Researcher: The surface in question is a helical stretch, a loop and a strand on an antibiotic biosynthesis monooxygenase from Mycobacteriaceae. The binder is a nanobody, numbered sequentially.

Target: MAHIVVISRIQVKHGQREAALEALREEIEASHHEDGVVKFALHEDPEDALKLLMVEVYRAEEDIDSHYKQPYFLELVNRMGELFDGLPTADRFVGLPFGDPAKGQLA

Starting nanobody: EVKLVESGGGLVQPGGSLRLSCAASGSIFNFAFMGWYRQTPGKQRDLVADIFSDGDTNYGDSVKGRFTISRDNTKNTVYLQMNSLKPEDTAVYYCYGFERYRGGYWGQGTQVTVSS

Predicted starting complex, target first:
């Protein structure tokens, strides 16, 4: 089955950037141990350091569900009201098989 | 606009029972899990119970064996049956839903008070 790309958009609350990045770092490091998580990479808007983008690549749809069951993800959920301004959003995509796979596929 | 609406809170004696409901209103959405957190003044919200779309459940240690979560996927509704209630269960109970493509939603909360 094709890998699934998830683009998650996170708005950090004013004054919470350091705490949010620490919590996300912990989630990222733990997520990198999940076999079904192929990529999990955090980015920031160069013009707004509170606007973050997570680029996630999963082996299959079920690995997204497995990720959502992890205790470190659920701990982040518990802190969302403290750390984030509004609800993180996410969109799911699948890669199209164009060009050189090394450049045209995220994994 | 998607809203989570809690109902069923109230005042109950120790040893009693309550049943909470949480319904998603607004547009149809696909959630990965829904559940309940609770909060006492000055503390973070604590997991009470959640239930995943495949039926898997999690419970906080202090409620295991006393509370049961269930869901009706056709209505995007979850229920929390709370039995053998204790004074330490007194809190504001917040419904929570996590939608795969949009993230989390919190309800406004419903007060549960257990007092002798």
């Amino acid at each position: 089955m094709a890998h699934i790309v998830v683009i998650s958009r996170i708005q950090v609350k004013h004054g919470q950037r350091e705490a949010a990045l620490e919590a996300l770092r912990e989630e990222i490091e733990a997520s990198h141990h999940e076999d079904g998580v192929v990529k999990f990479a955090l980015h920031e808007d160069p013009e707004d350091a509170l606007k973050l983008l997570m680029v996630e690549v999963y082996r299959a749809e079920e690995d997204i569900d497995s990720h959502y069951k992890q205790p470190y993800f659920l701990e982040l959920v518990n802190r969302m009201g403290e750390l984030f301004d509004g609800l993180p959003t996410a969109d799911r995509f699948v890669g199209l098989p164009f060009g050189d796979p090394a450049k045209g596929q995220l994994a | 606009e998607v809203k989570l609406v809690e109902s069923g809170g109230g005042l109950v004696q120790p040893g009693g029972s309550l049943r909470l409901s949480c319904a998603a209103s607004g547009s149809i959405f696909n959630f990965a899990f829904m559940g309940w957190y609770r909060q006492t003044p000055g503390k973070q919200r604590d997991l009470v119970a959640d239930i995943f779309s495949d039926g898997d459940t999690n419970y906080g240690d202090s409620v295991k064996g006393r509370f049961t979560i269930s869901r009706d996927n056709t209505k995007n509704t979850v229920y929390l049956q709370m039995n053998s209630l204790k004074p330490e269960d007194t809190a504001v109970y917040y419904c929570y839903g996590f939608e795969r493509y949009r993230g989390g939603y919190w309800g406004q909360g419903t007060q549960v008070t257990v007092s002798s």

Modeller: Every structure and effect on binding here is a prediction, presumably a reasonable guess, but never a measurement. Each mutant is compared with the parent sequence, meaning the best design so far.

Researcher: Is D56R in CDR2 with Y96W in CDR3 a stronger binder, a weaker one, or no different?

Modeller: Weaker, by prediction. Neither the start nor the mutant has a reliable pose, so contacts can't explain it.

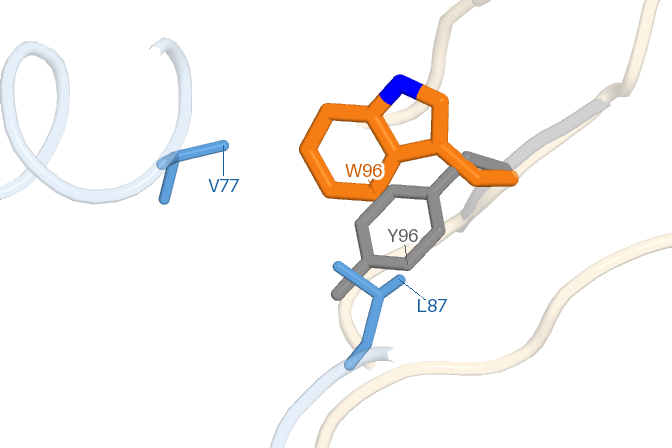
Y96W near target Val77 and Leu87, with the old binder laid onto the new pose (old side chain gray, new orange, target residues blue). Here and below, any dashes link polar atoms that lie close in one sampled model; only those that persist from model to model count as bonds in the text.

Researcher: N30S in CDR1, with D56T and Y101R: good idea or bad for binding?

Modeller: Bad; predicted binding drops. The placement stays uncertain, and the starting sequence remains the parent.

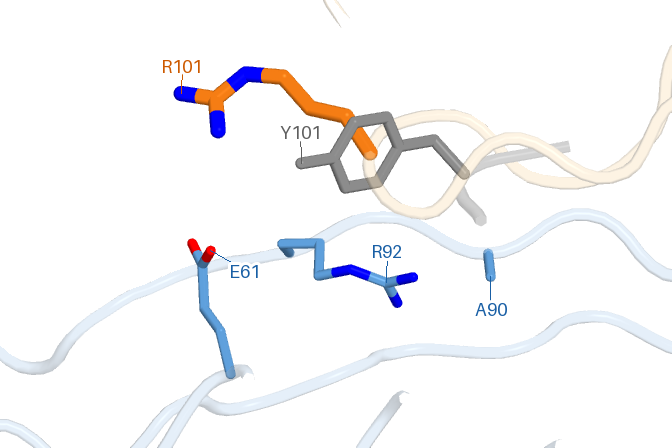
Y101R near target Glu61, Ala90 and Arg92.

Researcher: Does Y96I make the association less stable?

Modeller: No, it is predicted to be far more stable. A credible pose emerges, with Ile96 against the target's Leu87. A compact aliphatic side chain probably fits beside that leucine better than a broad ring. This becomes the parent sequence.

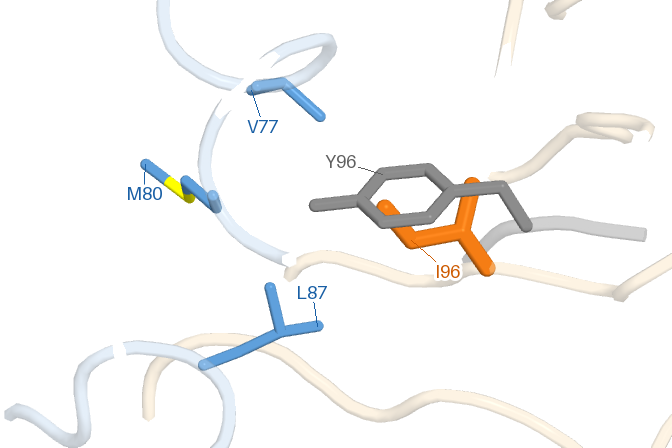
Y96I with target Val77, Met80 and Leu87.

Researcher: How would you sort D50N, Y101A and Y105M together?

Modeller: As a stronger predicted binder, and all three carry forward. Positions 50 and 105 still just graze target Leu74 and Leu87, respectively. Tyr101 hydrogen-bonds to target Glu61 and the Asp91 backbone and leans on Arg92, whereas alanine only brushes the strand. Binder Ser53, however, gains a hydrogen bond to target Asp65. The nanobody may settle differently, but no single change can take the credit.

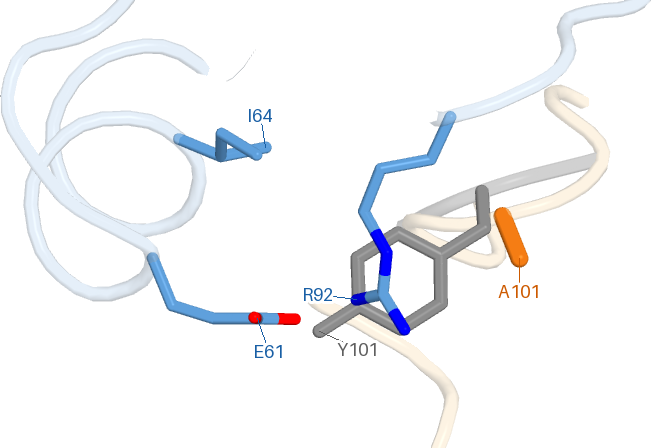
Y101A with target Glu61, Ile64 and Arg92.

Researcher: Are F52L, F98T and G104D a good idea?

Modeller: No, predicted affinity falls sharply, and the pose becomes unreliable. In the parent, Phe52 rests on target Lys69, Phe98 covers target Tyr68, Phe73, Val77, Met80 and Leu87, and Gly104 makes a backbone hydrogen bond with target Pro88. Small, polar threonine seems a poor cover for that hydrophobic patch, though any of the changes could contribute.

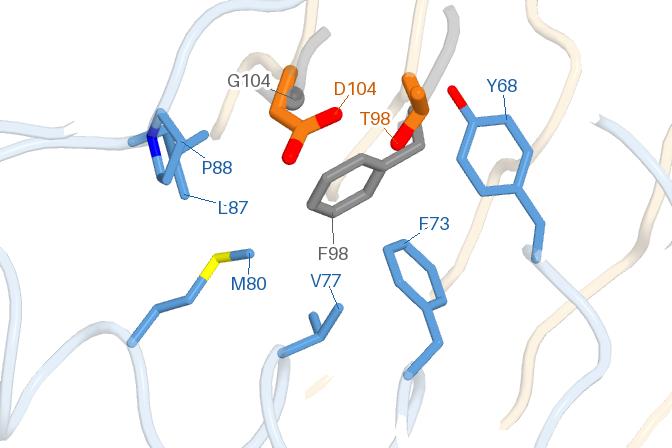
F98T and G104D with target Tyr68, Phe73, Val77, Met80, Leu87 and Pro88.

Researcher: Do F33W and G104I destabilize the complex?

Modeller: Yes, greatly, in the prediction. Phe33 touches target Tyr68, Phe73 and Leu74, while tryptophan meets Val77 instead. Ile104 reaches target Met80 and Leu87 but loses the Pro88 backbone bond. Binder Ser53, Asp56 and Phe98 lose contacts too, suggesting that the extra bulk displaces the nanobody.

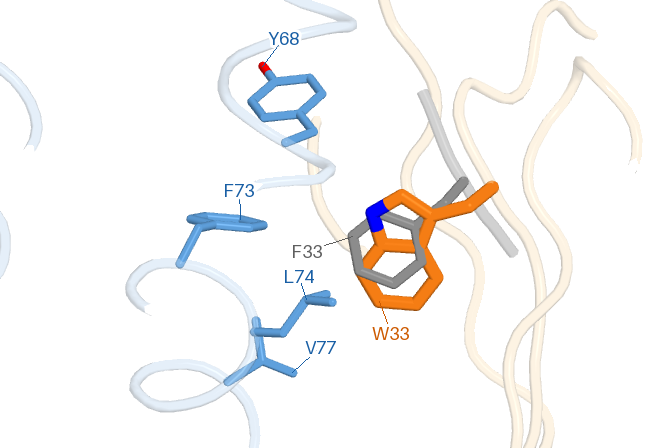
F33W with target Tyr68, Phe73, Leu74 and Val77.

Researcher: Stronger, weaker or unchanged with A32K, D54E and D56R?

Modeller: Much weaker, as modelled, with no dependable pose. The parent's Ala32 sits against target Tyr68, and Asp54 and Asp56 both form salt bridges with target Lys69. Adding positive charges near that lysine plausibly works against the pairing.

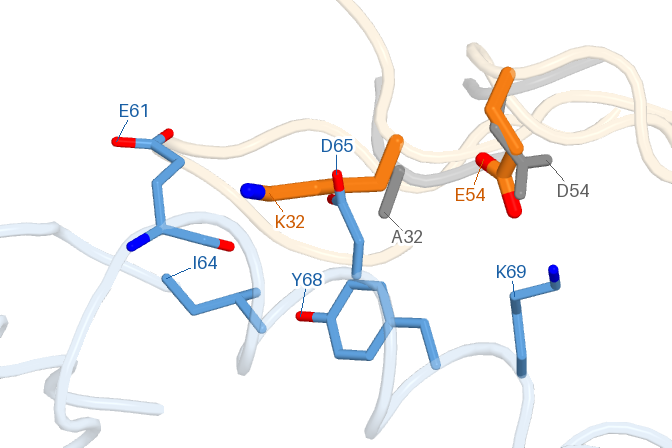
A32K and D54E laid onto the earlier pose, near target Asp65, Tyr68 and Lys69.

Researcher: What about A32D alone, good or bad?

Modeller: Bad; expected binding drops steeply and the pose is no longer trustworthy. Alanine's spot against target Tyr68 may be too tight for a larger, charged group, which would fit the lysine mutant as well.

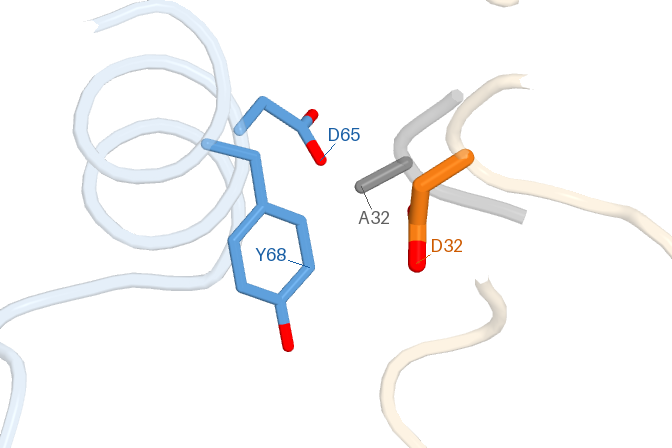
A32D with target Asp65 and Tyr68.

Researcher: Is the association less stable with N58K and R100G?

Modeller: Yes, the prediction is less stable. Position 58 moves from grazing target Leu74 to lying against Lys69. Arg100 lies along target Glu61, Ile64 and Asp65, forming a salt bridge with the last, while glycine holds no lasting contact. Other contacts rearrange, but losing a positive charge at this acidic patch is a likely cost.

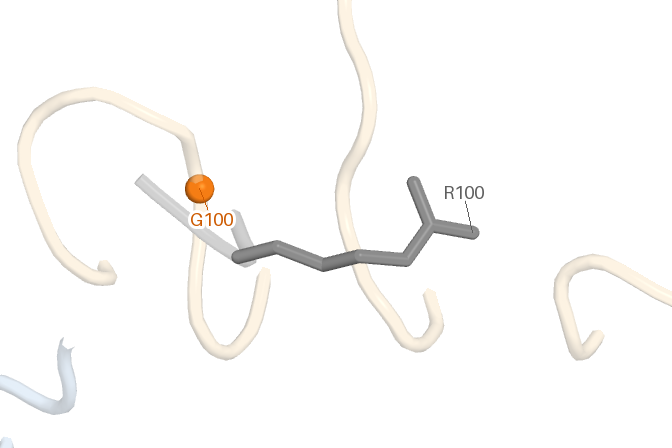
R100G, with the old binder laid onto the new pose and no target residue close enough to draw.

Researcher: Where do N58T, R102I and G103K fall?

Modeller: Among the far weaker predicted binders, without a convincing pose. The parent's Asn58 contributes little contact, but Arg102 pairs backbone to backbone with target Ala90, and Gly103 skims target Pro88, Thr89 and Ala90. The new side chains may disturb that pairing.

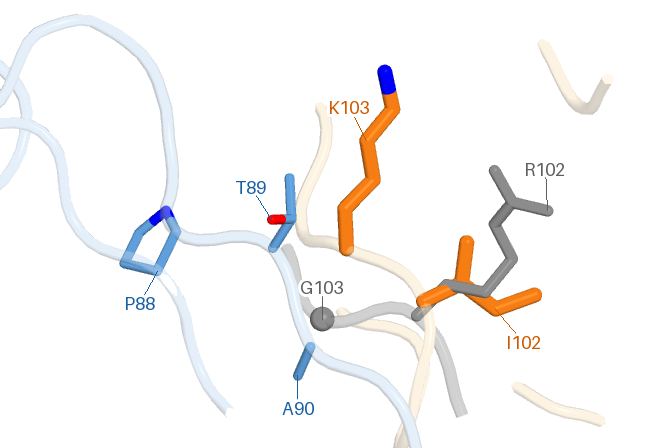
R102I and G103K with target Pro88, Thr89 and Ala90.

Researcher: Would D54S, A101V and G104N be good for binding?

Modeller: No, computed affinity plunges and the placement becomes uncertain. Serine cannot keep the salt bridge to target Lys69, valine adds bulk beside the target strand, and asparagine replaces the glycine bonded to target Pro88. Their effects can't be separated.

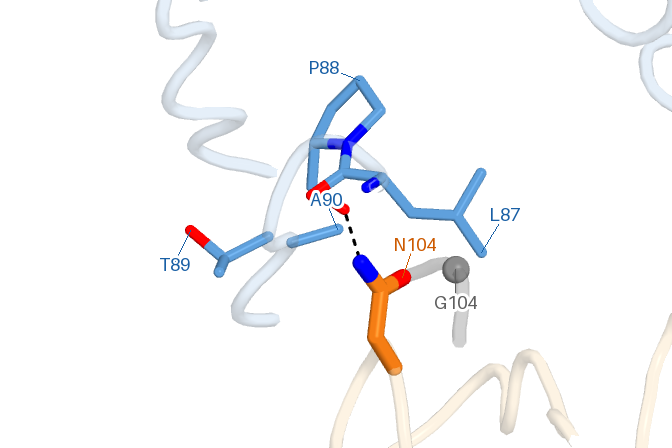
G104N with target Leu87, Pro88, Thr89 and Ala90.

Researcher: Does F33V loosen the association?

Modeller: Yes, it is predicted to be far less stable. Of phenylalanine's three target partners, valine retains only a faint touch on Tyr68. Binder Tyr37 and Ser53 also lose hydrogen bonds to target Asn78 and Asp65. Valine may be too short to support this part of the interface.

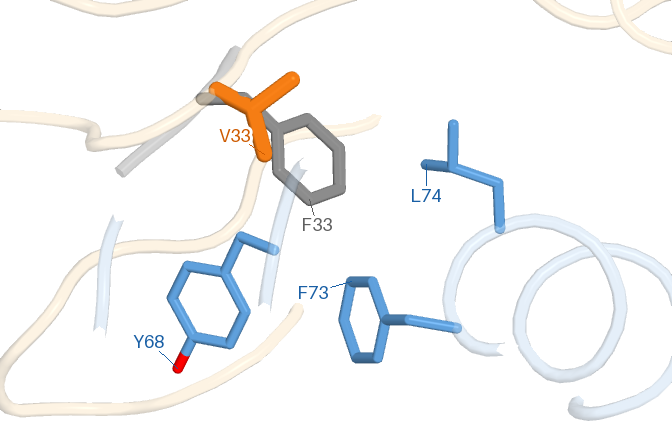
F33V with target Tyr68, Phe73 and Leu74.

Researcher: Which bin for F29S with R102Q?

Modeller: Stronger predicted binder, and the new parent sequence. Position 29 has no consistent target contact either way, and Gln102 keeps arginine's backbone bond to target Ala90. The contacts don't explain the gain.

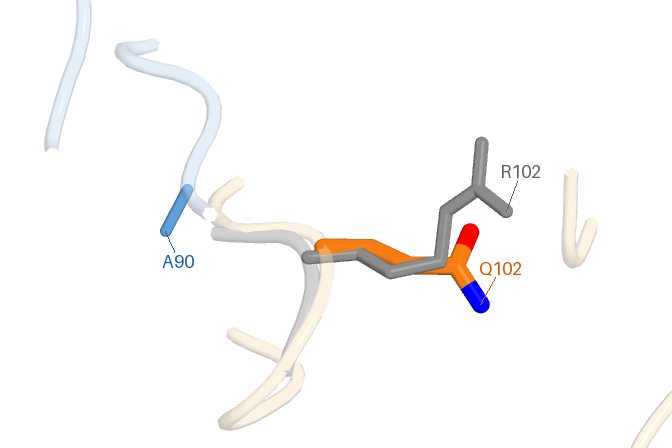
R102Q with target Ala90.

Researcher: F33L with A101S: good idea or bad?

Modeller: Good; predicted affinity rises, and both changes are kept. Leu33 gives up target Phe73 and Leu74 but, unlike valine, stays firmly against Tyr68. Ser101 hydrogen-bonds to target Arg92, where alanine only rests against it. Binder Ala32 and Asp54 also gain packing with target Asp65 and Lys69, respectively. The hydroxyl may help, but neither change appears alone.

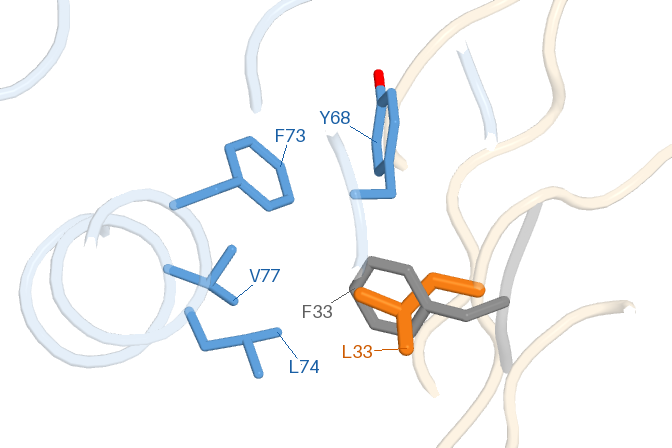
F33L with target Tyr68, Phe73, Leu74 and Val77.

Researcher: Do Q102W and M105L reduce the complex's stability?

Modeller: Yes, by a large predicted margin. Position 102 keeps its backbone bond to target Ala90, and 105 still grazes target Leu87. Farther away, binder Leu33 and Asp54 lose their packing with target Tyr68 and Lys69, so the effect may be indirect.

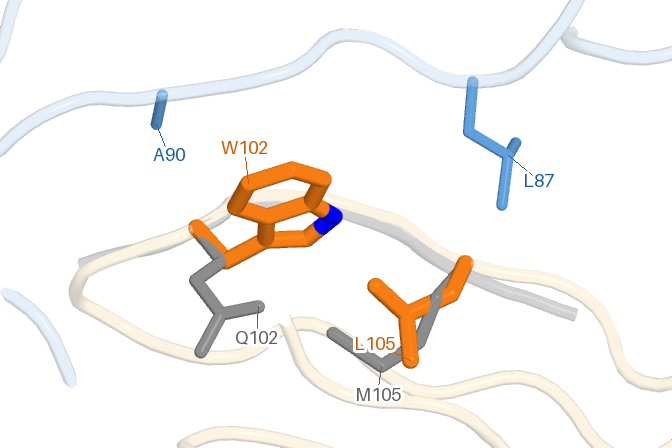
Q102W and M105L with target Leu87 and Ala90.

Researcher: And G103R: stronger, weaker or the same?

Modeller: Far weaker, the prediction says. Like glycine, arginine only skims target Pro88 and Ala90. Binder Glu99 and Gln102 gain backbone hydrogen bonds to target Tyr68, but Ser101 loses its bond to target Arg92, and Leu33 and Asp54 lose packing. A side chain here probably reshapes CDR3.

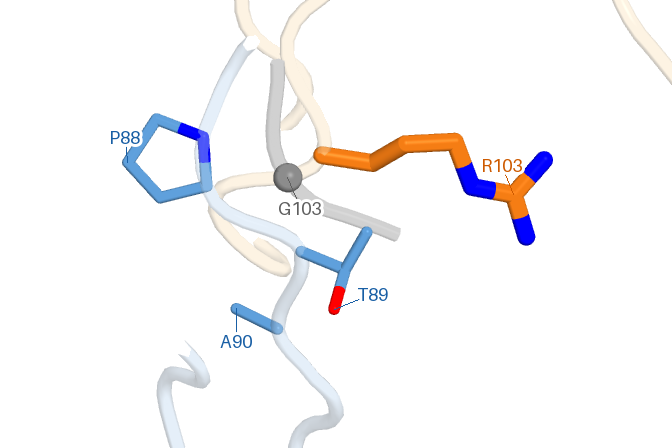
G103R with target Pro88, Thr89 and Ala90.

Researcher: Is F98L good or bad for binding?

Modeller: Bad; modelled binding falls a long way. Leucine keeps target Tyr68 and Phe73 but misses Val77 and Met80, and binder Leu33 and Asp54 again lose packing. Hydrophobicity alone seems insufficient without the ring's reach.

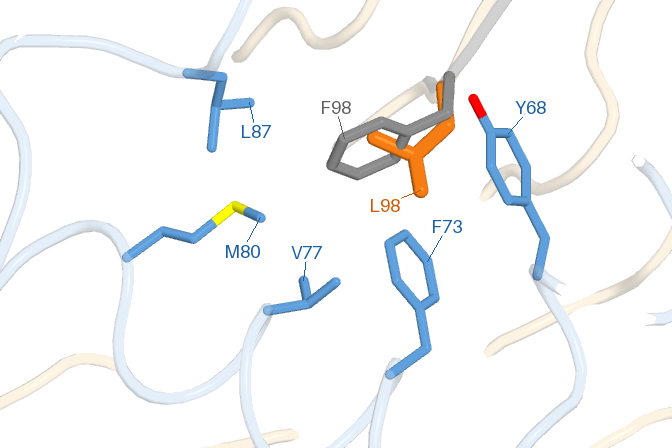
F98L with target Tyr68, Phe73, Val77, Met80 and Leu87.

Researcher: Which design comes out best overall?

Modeller: The one carrying F29S, F33L, D50N, Y96I, Y101S, R102Q and Y105M. It has a confidently modelled interface and is predicted to bind far better than the start.

Final nanobody: EVKLVESGGGLVQPGGSLRLSCAASGSISNFALMGWYRQTPGKQRDLVANIFSDGDTNYGDSVKGRFTISRDNTKNTVYLQMNSLKPEDTAVYYCIGFERSQGGMWGQGTQVTVSS

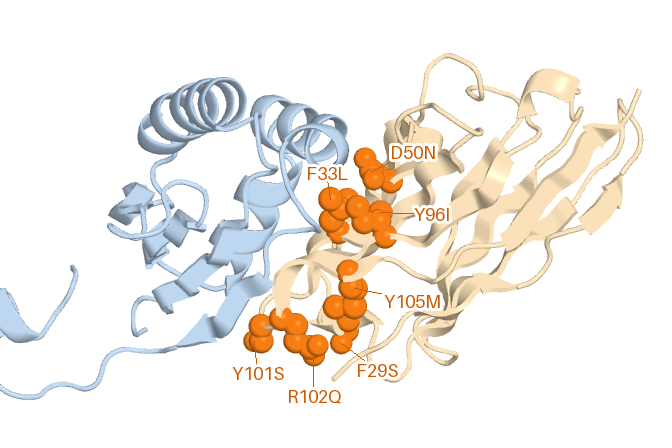
The final complex, with the target pale blue, the binder pale orange and side chains that differ from the start as orange spheres.

Researcher: So what does this target want from a binder?

Modeller: The predictions favor a fitted hydrophobic centre: Ile96 against target Leu87, Phe98 across target Tyr68, Phe73, Val77 and Met80, and small Ala32 and medium-sized Leu33 against target Tyr68. Binder Phe52 adds cover for target Lys69 and Leu74, while framework Tyr37 and Trp106 meet target Val77 and Leu87.

Around that, they favor complementary polar groups: Asp54 and Asp56 for target Lys69, Arg100 for target Glu61 and Asp65, and serines at 53 and 101 for target Asp65 and Arg92. The backbones of binder Gln102 and Gly104 pair with target Ala90 and Pro88.

They disfavor tyrosine at binder position 96, a smaller residue at 98, valine at 33, aspartate at 32 and arginine at 103. Replacing Gly104 or removing the paired charges also looks risky, though that evidence comes only from combined changes.